The target is a BFN domain-containing protein from Granulicella.

Target sequence: MTAEDIEVLKESVDRVLAIELVAGEQFFAEIVMVVDEPPTPDVFVLRVLREPDGVFVATSNTGESFLLADISRVARIPGVDYSSE

Starting nanobody (VHH), numbered sequentially along the chain: QVKLEESGGGLVQAGGSLRLSCAASGSTIIFHRMGWFRQAPGKEREFVADIKRDGITTYYADSVKGRFTIYRDNYKNTVYLQMNSLKPEDTAVYYCNAYRRRYFKYYWGQGTQVTVSS

A model of the two together, with the target as the first chain:
Amino acid sequence: MTAEDIEVLKESVDRVLAIELVAGEQFFAEIVMVVDEPPTPDVFVLRVLREPDGVFVATSNTGESFLLADISRVARIPGVDYSSE
Amino acid sequence: QVKLEESGGGLVQAGGSLRLSCAASGSTIIFHRMGWFRQAPGKEREFVADIKRDGITTYYADSVKGRFTIYRDNYKNTVYLQMNSLKPEDTAVYYCNAYRRRYFKYYWGQGTQVTVSS
């Protein structure tokens, strides 16, 4: 990931992002926690599906961990508010 | 300064129960997320459970689902972890965390030891 993508990830906790893995898989996920610290920087996410009305729905309440090194890119989703409160 | 303080850890027999507590001081803000992570010696830190500000929306690691229950009391600015049917593999230091979207800020506790004997 670029430095910009890492900042997007860190600013998107409690929000949904589009995620692309280095392995090529693409999905939407709610960002639960970002640990941007050595030796194994990672992110904890909850996978979600985009419904036809634009609402995101969790497929389960089980979270997943990904190493930041295994993520190729992240993207903000149009219409979602990423501002700080 | 925000400070998180865990309590309720200890030594317990397999099949037993413990309740962890984590109280936030130094702020009246209701955190957007509060949660628990754990770390055993020589292992990576592992997500355990997370709860949103609504006190209803919860997430669990697959390894604890059905045995652990996270809940929070926003009045006391405290998150709890009820741990039932404990197993030796649950032995770890348990860390509380809290997330505040204002300035995208995480806070971590110092941890509490949980030891489950067989």
């Amino acid at each position: 990931m670029t430095a910009e993508d890492i900042e997007v990830l860190k600013e998107s906790v409690d929000r949904v992002l589009a995620i692309e893995l280095v392995a090529g898989e693409q999905f939407f996920a709610e960002i639960v926690m970002v640990v941007d610290e050595p030796p194994t920087p990672d992110v904890f996410v909850l996978r979600v599906l985009r419904e036809p009305d634009g609402v995101f729905v969790a497929t389960s309440n089980t979270g997943e961990s990904f190493l930041l090194a295994d993520i190729s890119r992240v993207a903000r989703i149009p219409g979602v508010d990423y501002s700080s409160e | 300064q925000v400070k998180l303080e865990e309590s309720g850890g200890g030594l317990v027999q397999a099949g037993g129960s413990l309740r962890l507590s984590c109280a936030a001081s130094g702020s009246t803000i209701i955190f957007h997320r509060m949660g628990w992570f754990r770390q055993a010696p020589g292992k990576e830190r592992e997500f355990v459970a997370d709860i949103k500000r609504d006190g209803i929306t919860t997430y669990y690691a697959d390894s604890v689902k059905g045995r652990f229950t996270i809940y929070r009391d926003n009045y006391k600015n405290t998150v709890y972890l009820q741990m039932n049917s404990l197993k030796p593999e649950d032995t770890a230091v348990y860390y509380c965390n809290a997330y505040r979207r204002r300035y995208f800020k995480y806070y971590w506790g110092q941890g509490t030891q949980v030891t489950v004997s067989s």

The structures and binding outcomes below are all computed predictions, with no experimental measurements behind them.

## Trial 1: K52R/T58V/Y103I

In the binder's CDR2, K52 formed a salt bridge with target E30, and T58 grazed target N61. In CDR3, Y103 brushed target S84. Given K52R/T58V/Y103I, the variant was expected to bind less well than the starting nanobody, which remained the working design. No reliable complex emerged, and the loss could not be assigned to any one edit.

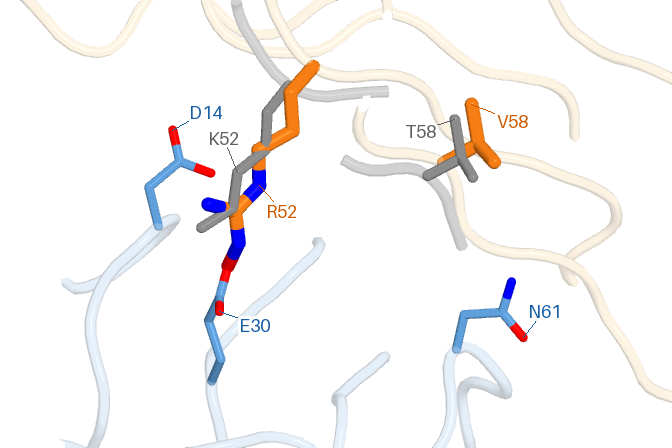
K52R and T58V are shown near target D14, E30 and N61, with old side chains gray, new ones orange and target residues blue. Dashes in these pictures mark polar contacts in a single prediction; the text follows the consensus of the predictions, so the two can differ.

## Trial 2: Y106F

Y106F removed the hydroxyl from a CDR3 ring that rested on target V13 and M33. Predicted binding was on par with that of the working design, so the edit was not kept. Phenylalanine touched the same two nonpolar residues, suggesting that the hydroxyl contributed little.

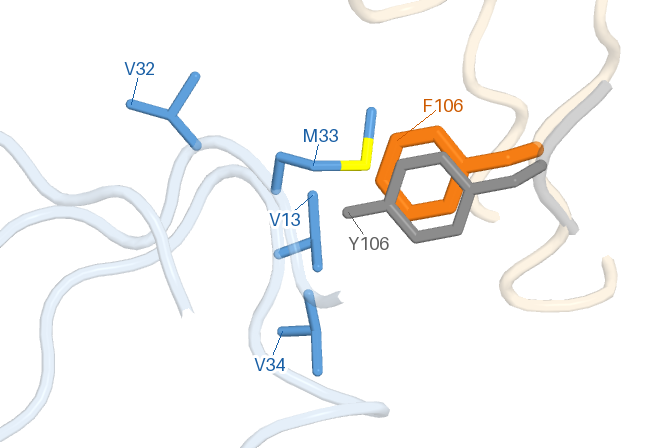
Y106F is shown with target V13, V32, M33 and V34.

## Trial 3: D54N/Y103D/Y106F

Y106F, over target V13 and M33, was now joined by edits at binder D54, a CDR2 residue without a lasting target contact, and Y103, which skimmed target S84. The combination improved predicted binding and became the working design.

Neither N54 nor D103 held a steady contact, and F106 kept the same partners. Elsewhere, binder D62 gained a hydrogen bond to target T62, Y99 gained one to the backbone of target K10, and R101 paired backbone to backbone with target E85. Binder E44 lost its contact with target T40, and Y59 its hydrogen bond to target E30. Since Y106F alone had been neutral, the gain probably required at least one of the other edits, acting indirectly.

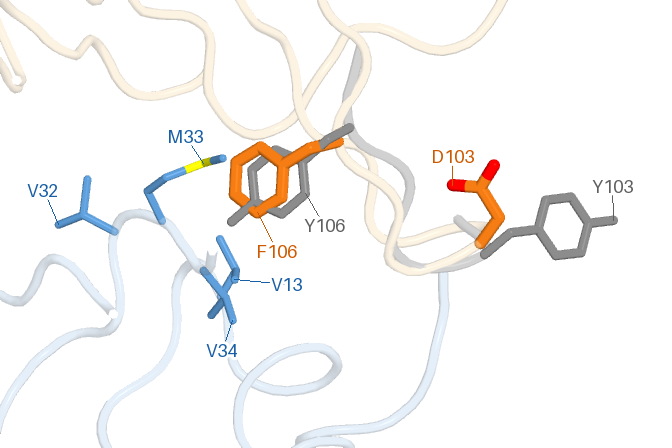
Y106F and Y103D are shown with target V13, V32, M33 and V34.

## Trial 4: R101E

R101, in CDR3, hydrogen-bonded to the target backbone at E11, V13, Y82, S83 and E85, while lying against the like-charged target R15. With R101E in place, predicted binding was far weaker than for the working design, and the variant could not be placed confidently. An acid might seem to suit R15, but glutamate's side chain cannot donate hydrogen bonds to backbone carbonyls. Those bonds apparently outweighed any repulsion.

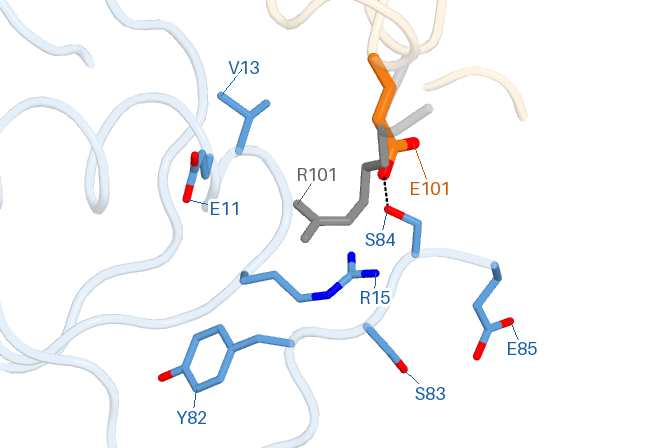
R101E is shown with target E11, V13, R15 and Y82 through E85.

## Trial 5: F106H

F106H put a more polar ring where phenylalanine met target V13 and M33. There was reason to expect neither stronger nor weaker binding, and F106 stayed. Histidine kept both contacts and added a hydrogen bond to the backbone of target V34. However, the bonds from Y99 to target K10 and from R101 to target E85 disappeared, perhaps cancelling the gain.

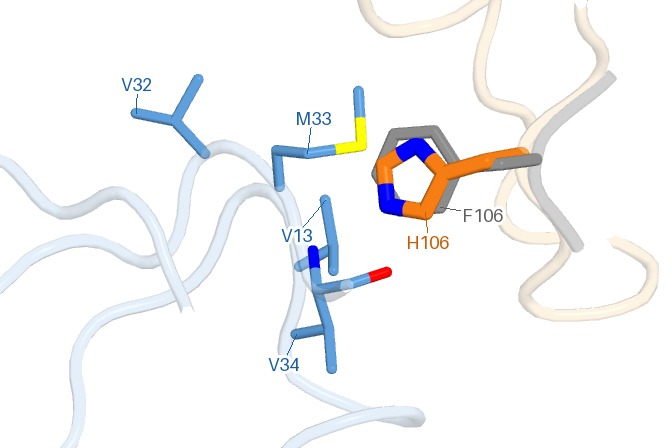
F106H is shown beside target V13 and V32 through V34.

## Trial 6: F104T

F104, in CDR3, lay against target E11, S83 and S84. The modelled grip of the F104T variant loosened greatly. Threonine only grazed target K10, while Y99 lost its bond to that residue and R101 lost its bonds to target Y82 and S83. A new salt bridge from K52 to target D14 and a contact from F106 to target V34 did not compensate. The phenyl ring probably both covered the target surface and steadied nearby hydrogen bonds.

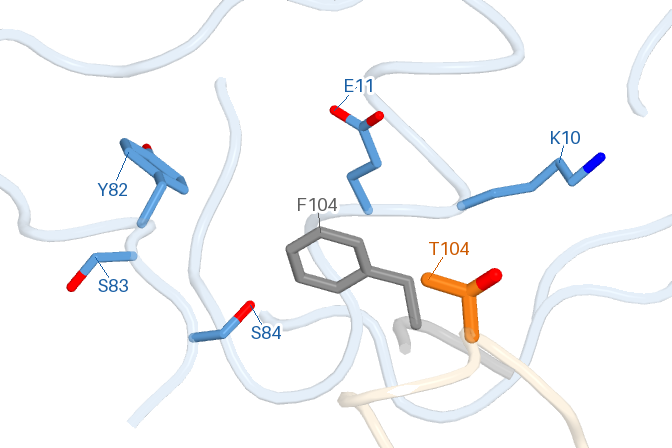
F104T is shown with target K10, E11 and Y82 through S84.

## Trial 7: H32Y

H32, in CDR1, leaned on target E85 and hydrogen-bonded to it. Given H32Y, the variant was expected to fall far short of the working design in binding. No dependable pose was found. Tyrosine can also donate a hydrogen bond, but its greater length may not fit the spacing to E85.

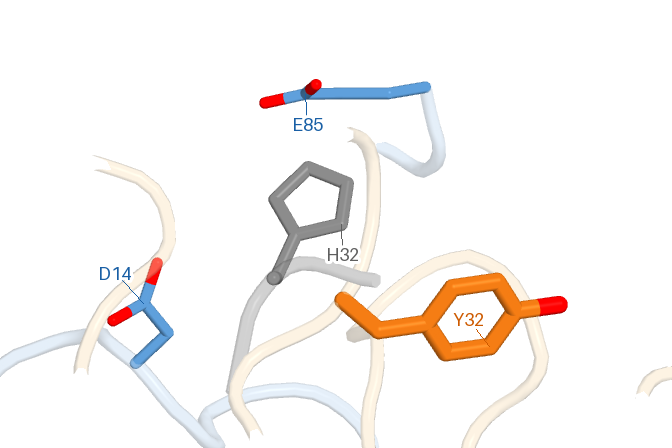
H32Y is laid onto the earlier design's pose, near target D14 and E85.

## Trial 8: R53N

R53N removed the charge from a CDR2 residue that formed a salt bridge with target E85. Binding was predicted to be weaker than that of the working design. Asparagine made no persistent contact, and binder D62 lost its hydrogen bond to target T62. Engaging E85 from here probably takes a long, positive side chain.

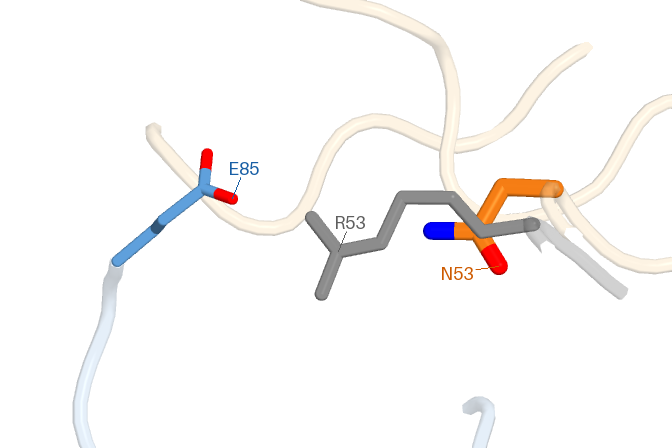
R53N is shown with target E85.

## Trial 9: R101Y

R101Y placed an aromatic ring where arginine bonded to two stretches of target backbone, around V13 and S83. The edit severely impaired predicted binding and left the pose uncertain. Bulk was apparently insufficient, since one hydroxyl cannot replace the several donors of a guanidinium group.

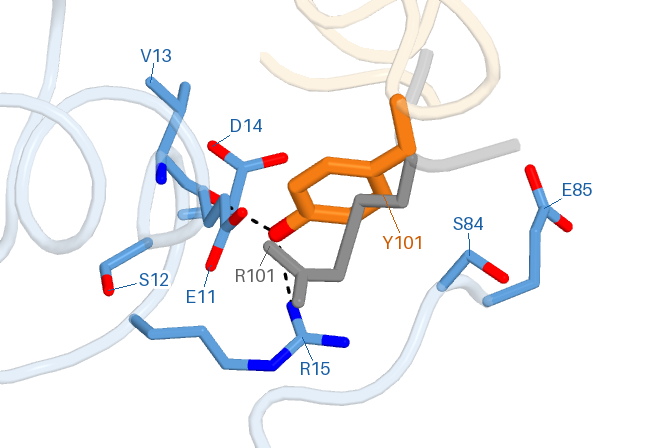
R101Y is shown with target E11 through R15, S84 and E85.

## Trial 10: F106V

F106V exchanged the ring over target V13 and M33 for a small, branched side chain. With it in place, predicted binding was stronger, and the variant became the working design. Valine touched only M33. In the binder's framework, F37 gained contact with target F44, and W108 shifted from target M33 to V35. Less bulk at 106 may have let the framework settle better against this hydrophobic surface.

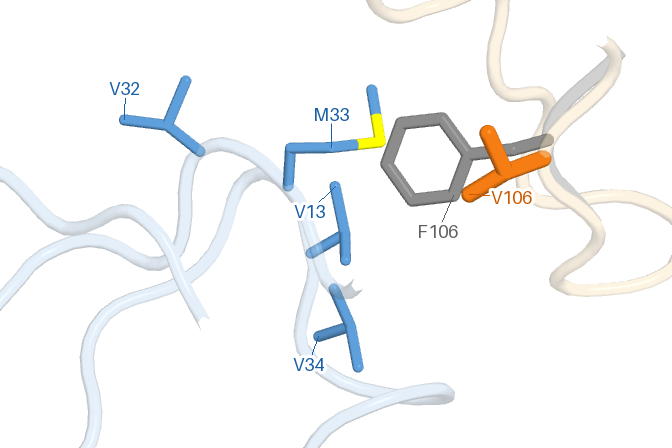
F106V is shown near target V13 and V32 through V34.

## Trial 11: R101K

R101K preserved the positive charge of the residue that bonded to the target backbone beside R15. There was reason to expect far weaker binding. Lysine touched target D14, R15 and E85 and formed a salt bridge with D14, but made none of the backbone bonds. Binder Y99 also lost its bond to target K10, although E44 regained target T40. Arginine's value thus seemed to lie in its array of donors more than in its charge.

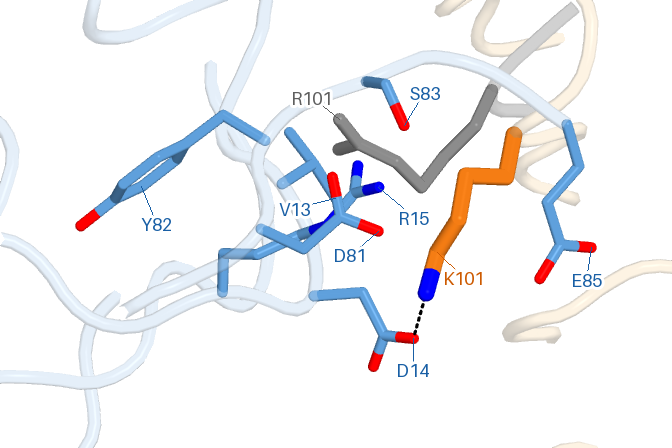
R101K is shown with target V13 through R15, D81 through S83, and E85.

## Trial 12: H32R/R101D/V106L

These edits replaced H32 at target E85, R101 along the target backbone and V106 on target M33. The variant's computed grip loosened sharply. R32 formed a salt bridge with target D14, as did binder K52, but sat near the positive target R15. D101 paired with R15, touched target S84 and bonded to the backbone of E85, while L106 stayed on M33. The new charge pairs apparently could not replace arginine's network, although no single edit was isolated.

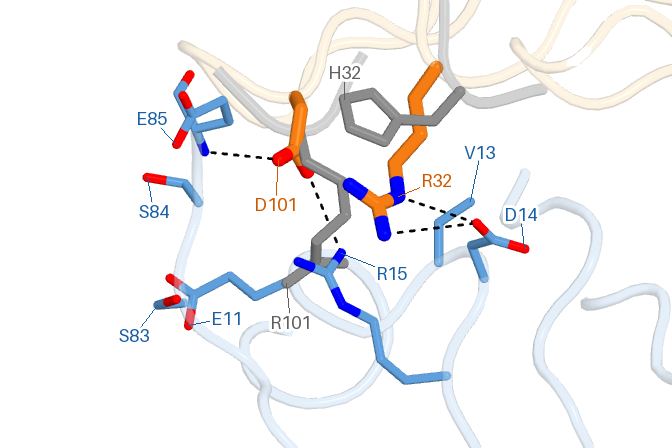
R101D and H32R are shown with target residues including D14, R15, S84 and E85.

## Trial 13: R53E/T58S/F104P

In the working design, R53 paired with target E85, T58 lightly touched target N61, and F104 rested on target E11 and S84. Given R53E/T58S/F104P, binding was expected to be far weaker. No convincing complex was obtained. Repulsion from E85 and loss of the phenyl ring were both plausible causes, which this trial could not separate.

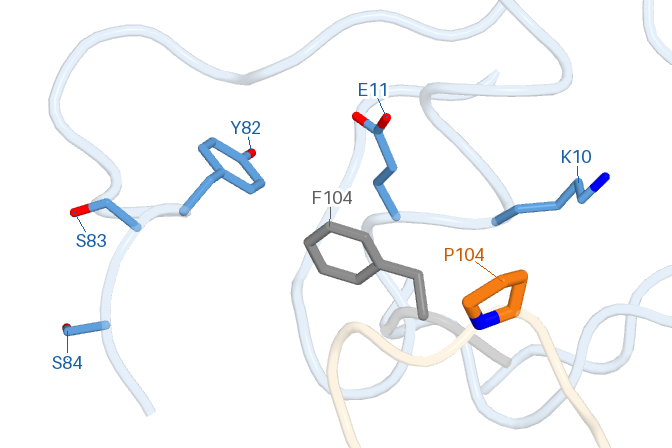
F104P is shown with target K10, E11 and Y82 through S84.

## Trial 14: Y99L

Y99, in CDR3, contacted target V13 and hydrogen-bonded to the backbone of target K10. For Y99L, predicted binding was much weaker than that of the working design, with no reliable pose. Leucine is hydrophobic but lacks tyrosine's reach and hydroxyl, either of which may have mattered.

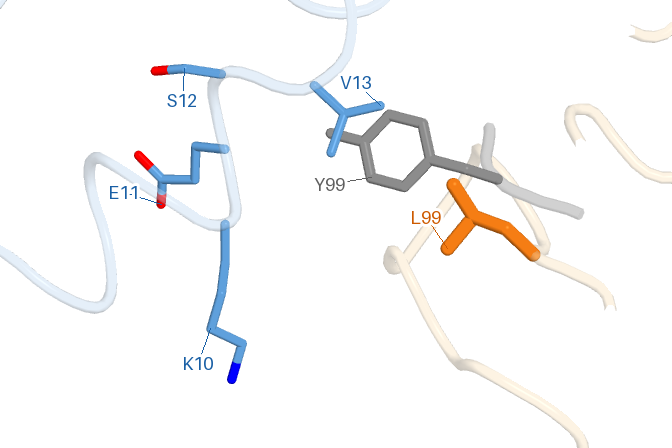
Y99L is shown beside target K10 through V13.

## Trial 15: F104Y

F104Y added a hydroxyl to the ring lying on target E11 and S84. This greatly impaired predicted binding. Tyrosine kept both contacts and bonded to the backbone of S84, while R101 gained a salt bridge with target D14 and W108 regained target M33. However, binder H32 and R53 both lost hold of target E85. Accommodating the hydroxyl may have displaced the target's C-terminal tail, costing more than the new contacts supplied.

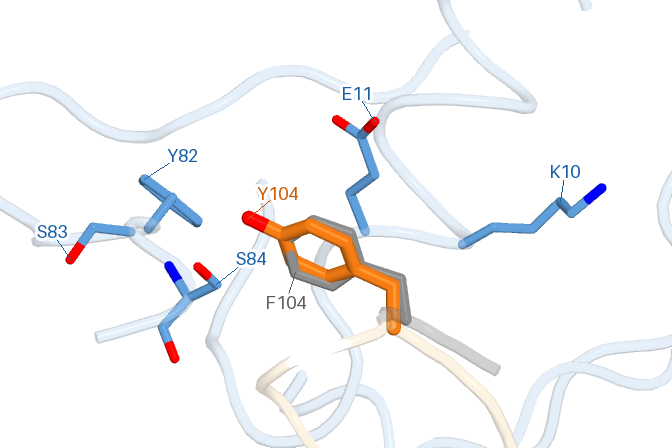
F104Y is shown near target K10, E11 and Y82 through S84.

## Trial 16: F104P

F104P, now alone, removed the ring from target E11 and S84. With proline in place, predicted binding was far weaker and the pose was unresolved. Proline covers less surface and may also distort the loop. This edit could therefore account for the loss in trial 13, although that does not show its companions were harmless.

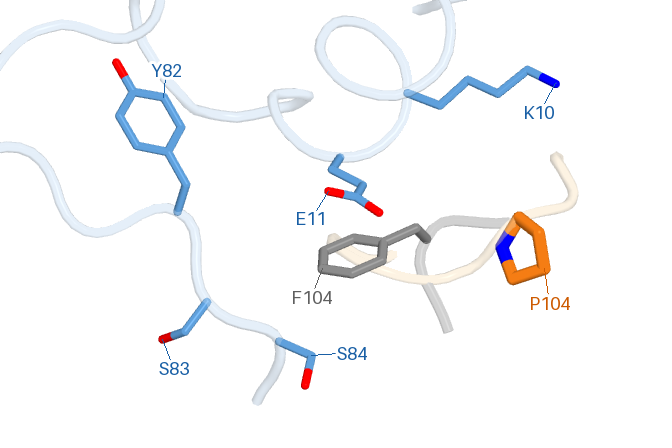
F104P is laid onto the earlier design's pose, near target K10, E11 and Y82 through S84.

## Trial 17: Y59V

Y59, in CDR2, lay against target L46 and N61, and in the working design it again hydrogen-bonded to target E30. There was reason to expect that Y59V made binding far stronger, and the edit was carried forward.

Valine gave up the hydrogen bond and nestled against target V32 and L46. In the binder's framework, F47 reached target V32, E44 hydrogen-bonded to target T40, and Y60 added a backbone-to-backbone bond with target G63, although D62 lost its bond to target T62. A compact nonpolar side chain probably suited this patch and let the neighboring backbones draw closer.

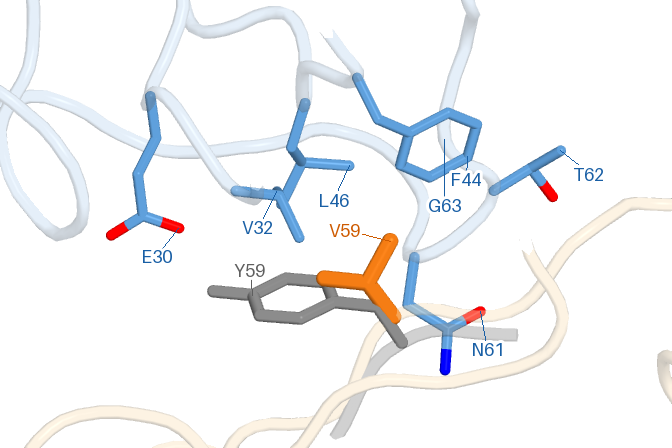
Y59V is shown with target E30, V32, F44, L46 and N61 through G63.

## Trial 18: F104V

F104V shortened the side chain spanning target E11, S83 and S84. The variant's predicted grip loosened. Valine reached only E11, and although R101 gained contact with target S84, binder H32 and R53 again lost target E85. Hydrophobicity alone seemed insufficient to keep the target's tail in position.

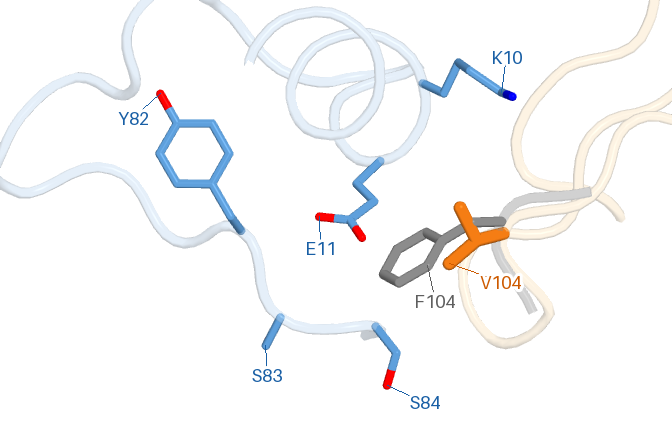
F104V is shown with target K10, E11 and Y82 through S84.

## Trial 19: V106I

V106I added one carbon to the side chain resting on target M33. The variant was expected to roughly equal the working design in binding, and valine was retained. Isoleucine still touched M33, while binder N97 no longer did. The position appeared to accept either branched residue.

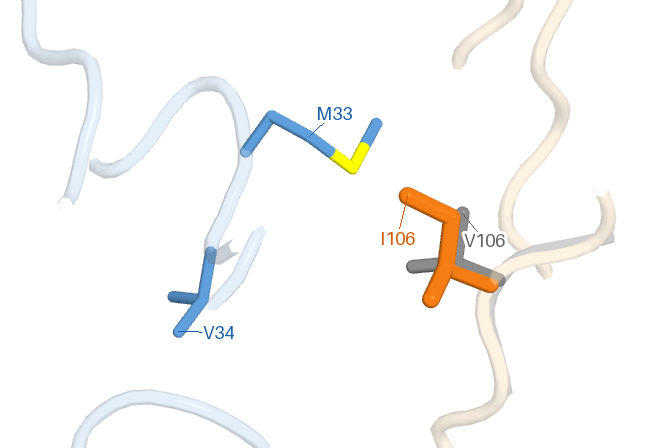
V106I is shown beside target M33 and V34.

## What this target wants from a binder

The best design carried D54N/Y59V/Y103D/Y106V and was predicted, with a confidently modelled interface, to bind far better than the starting nanobody.

Final sequence: QVKLEESGGGLVQAGGSLRLSCAASGSTIIFHRMGWFRQAPGKEREFVADIKRNGITTVYADSVKGRFTIYRDNYKNTVYLQMNSLKPEDTAVYYCNAYRRRDFKVYWGQGTQVTVSS

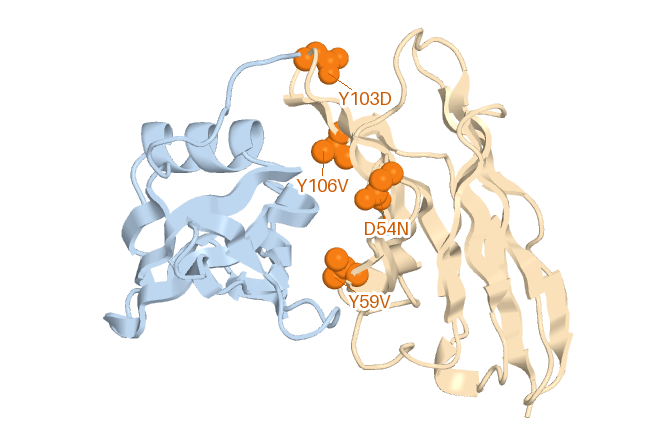
The final complex is shown with the target pale blue, the binder pale orange and side chains that differ from the start as orange spheres.

The predictions favor a binder that holds the target's K10 to R15 segment and its C-terminal tail together. This calls for arginine at binder position 101 to bond to both backbones, phenylalanine at 104 to lie against both segments, and tyrosine at 99 to reach target K10 and V13. Histidine at 32 and arginine at 53 secure target E85. Binder R33 and K52 supply salt bridges to the acidic patch of target D14 and E30, although neither was edited alone.

On the hydrophobic surface around target V32, M33 and L46, the predictions favor small, branched side chains over rings: valine at binder position 59, and valine or isoleucine at 106. These appear to improve the fit of framework residues such as F37, F47 and Y60.

The predictions argue against replacing R101 or F104, even with close relatives such as lysine and tyrosine, and against gaining a salt bridge or hydrogen bond at the expense of the backbone network or the hold on target E85.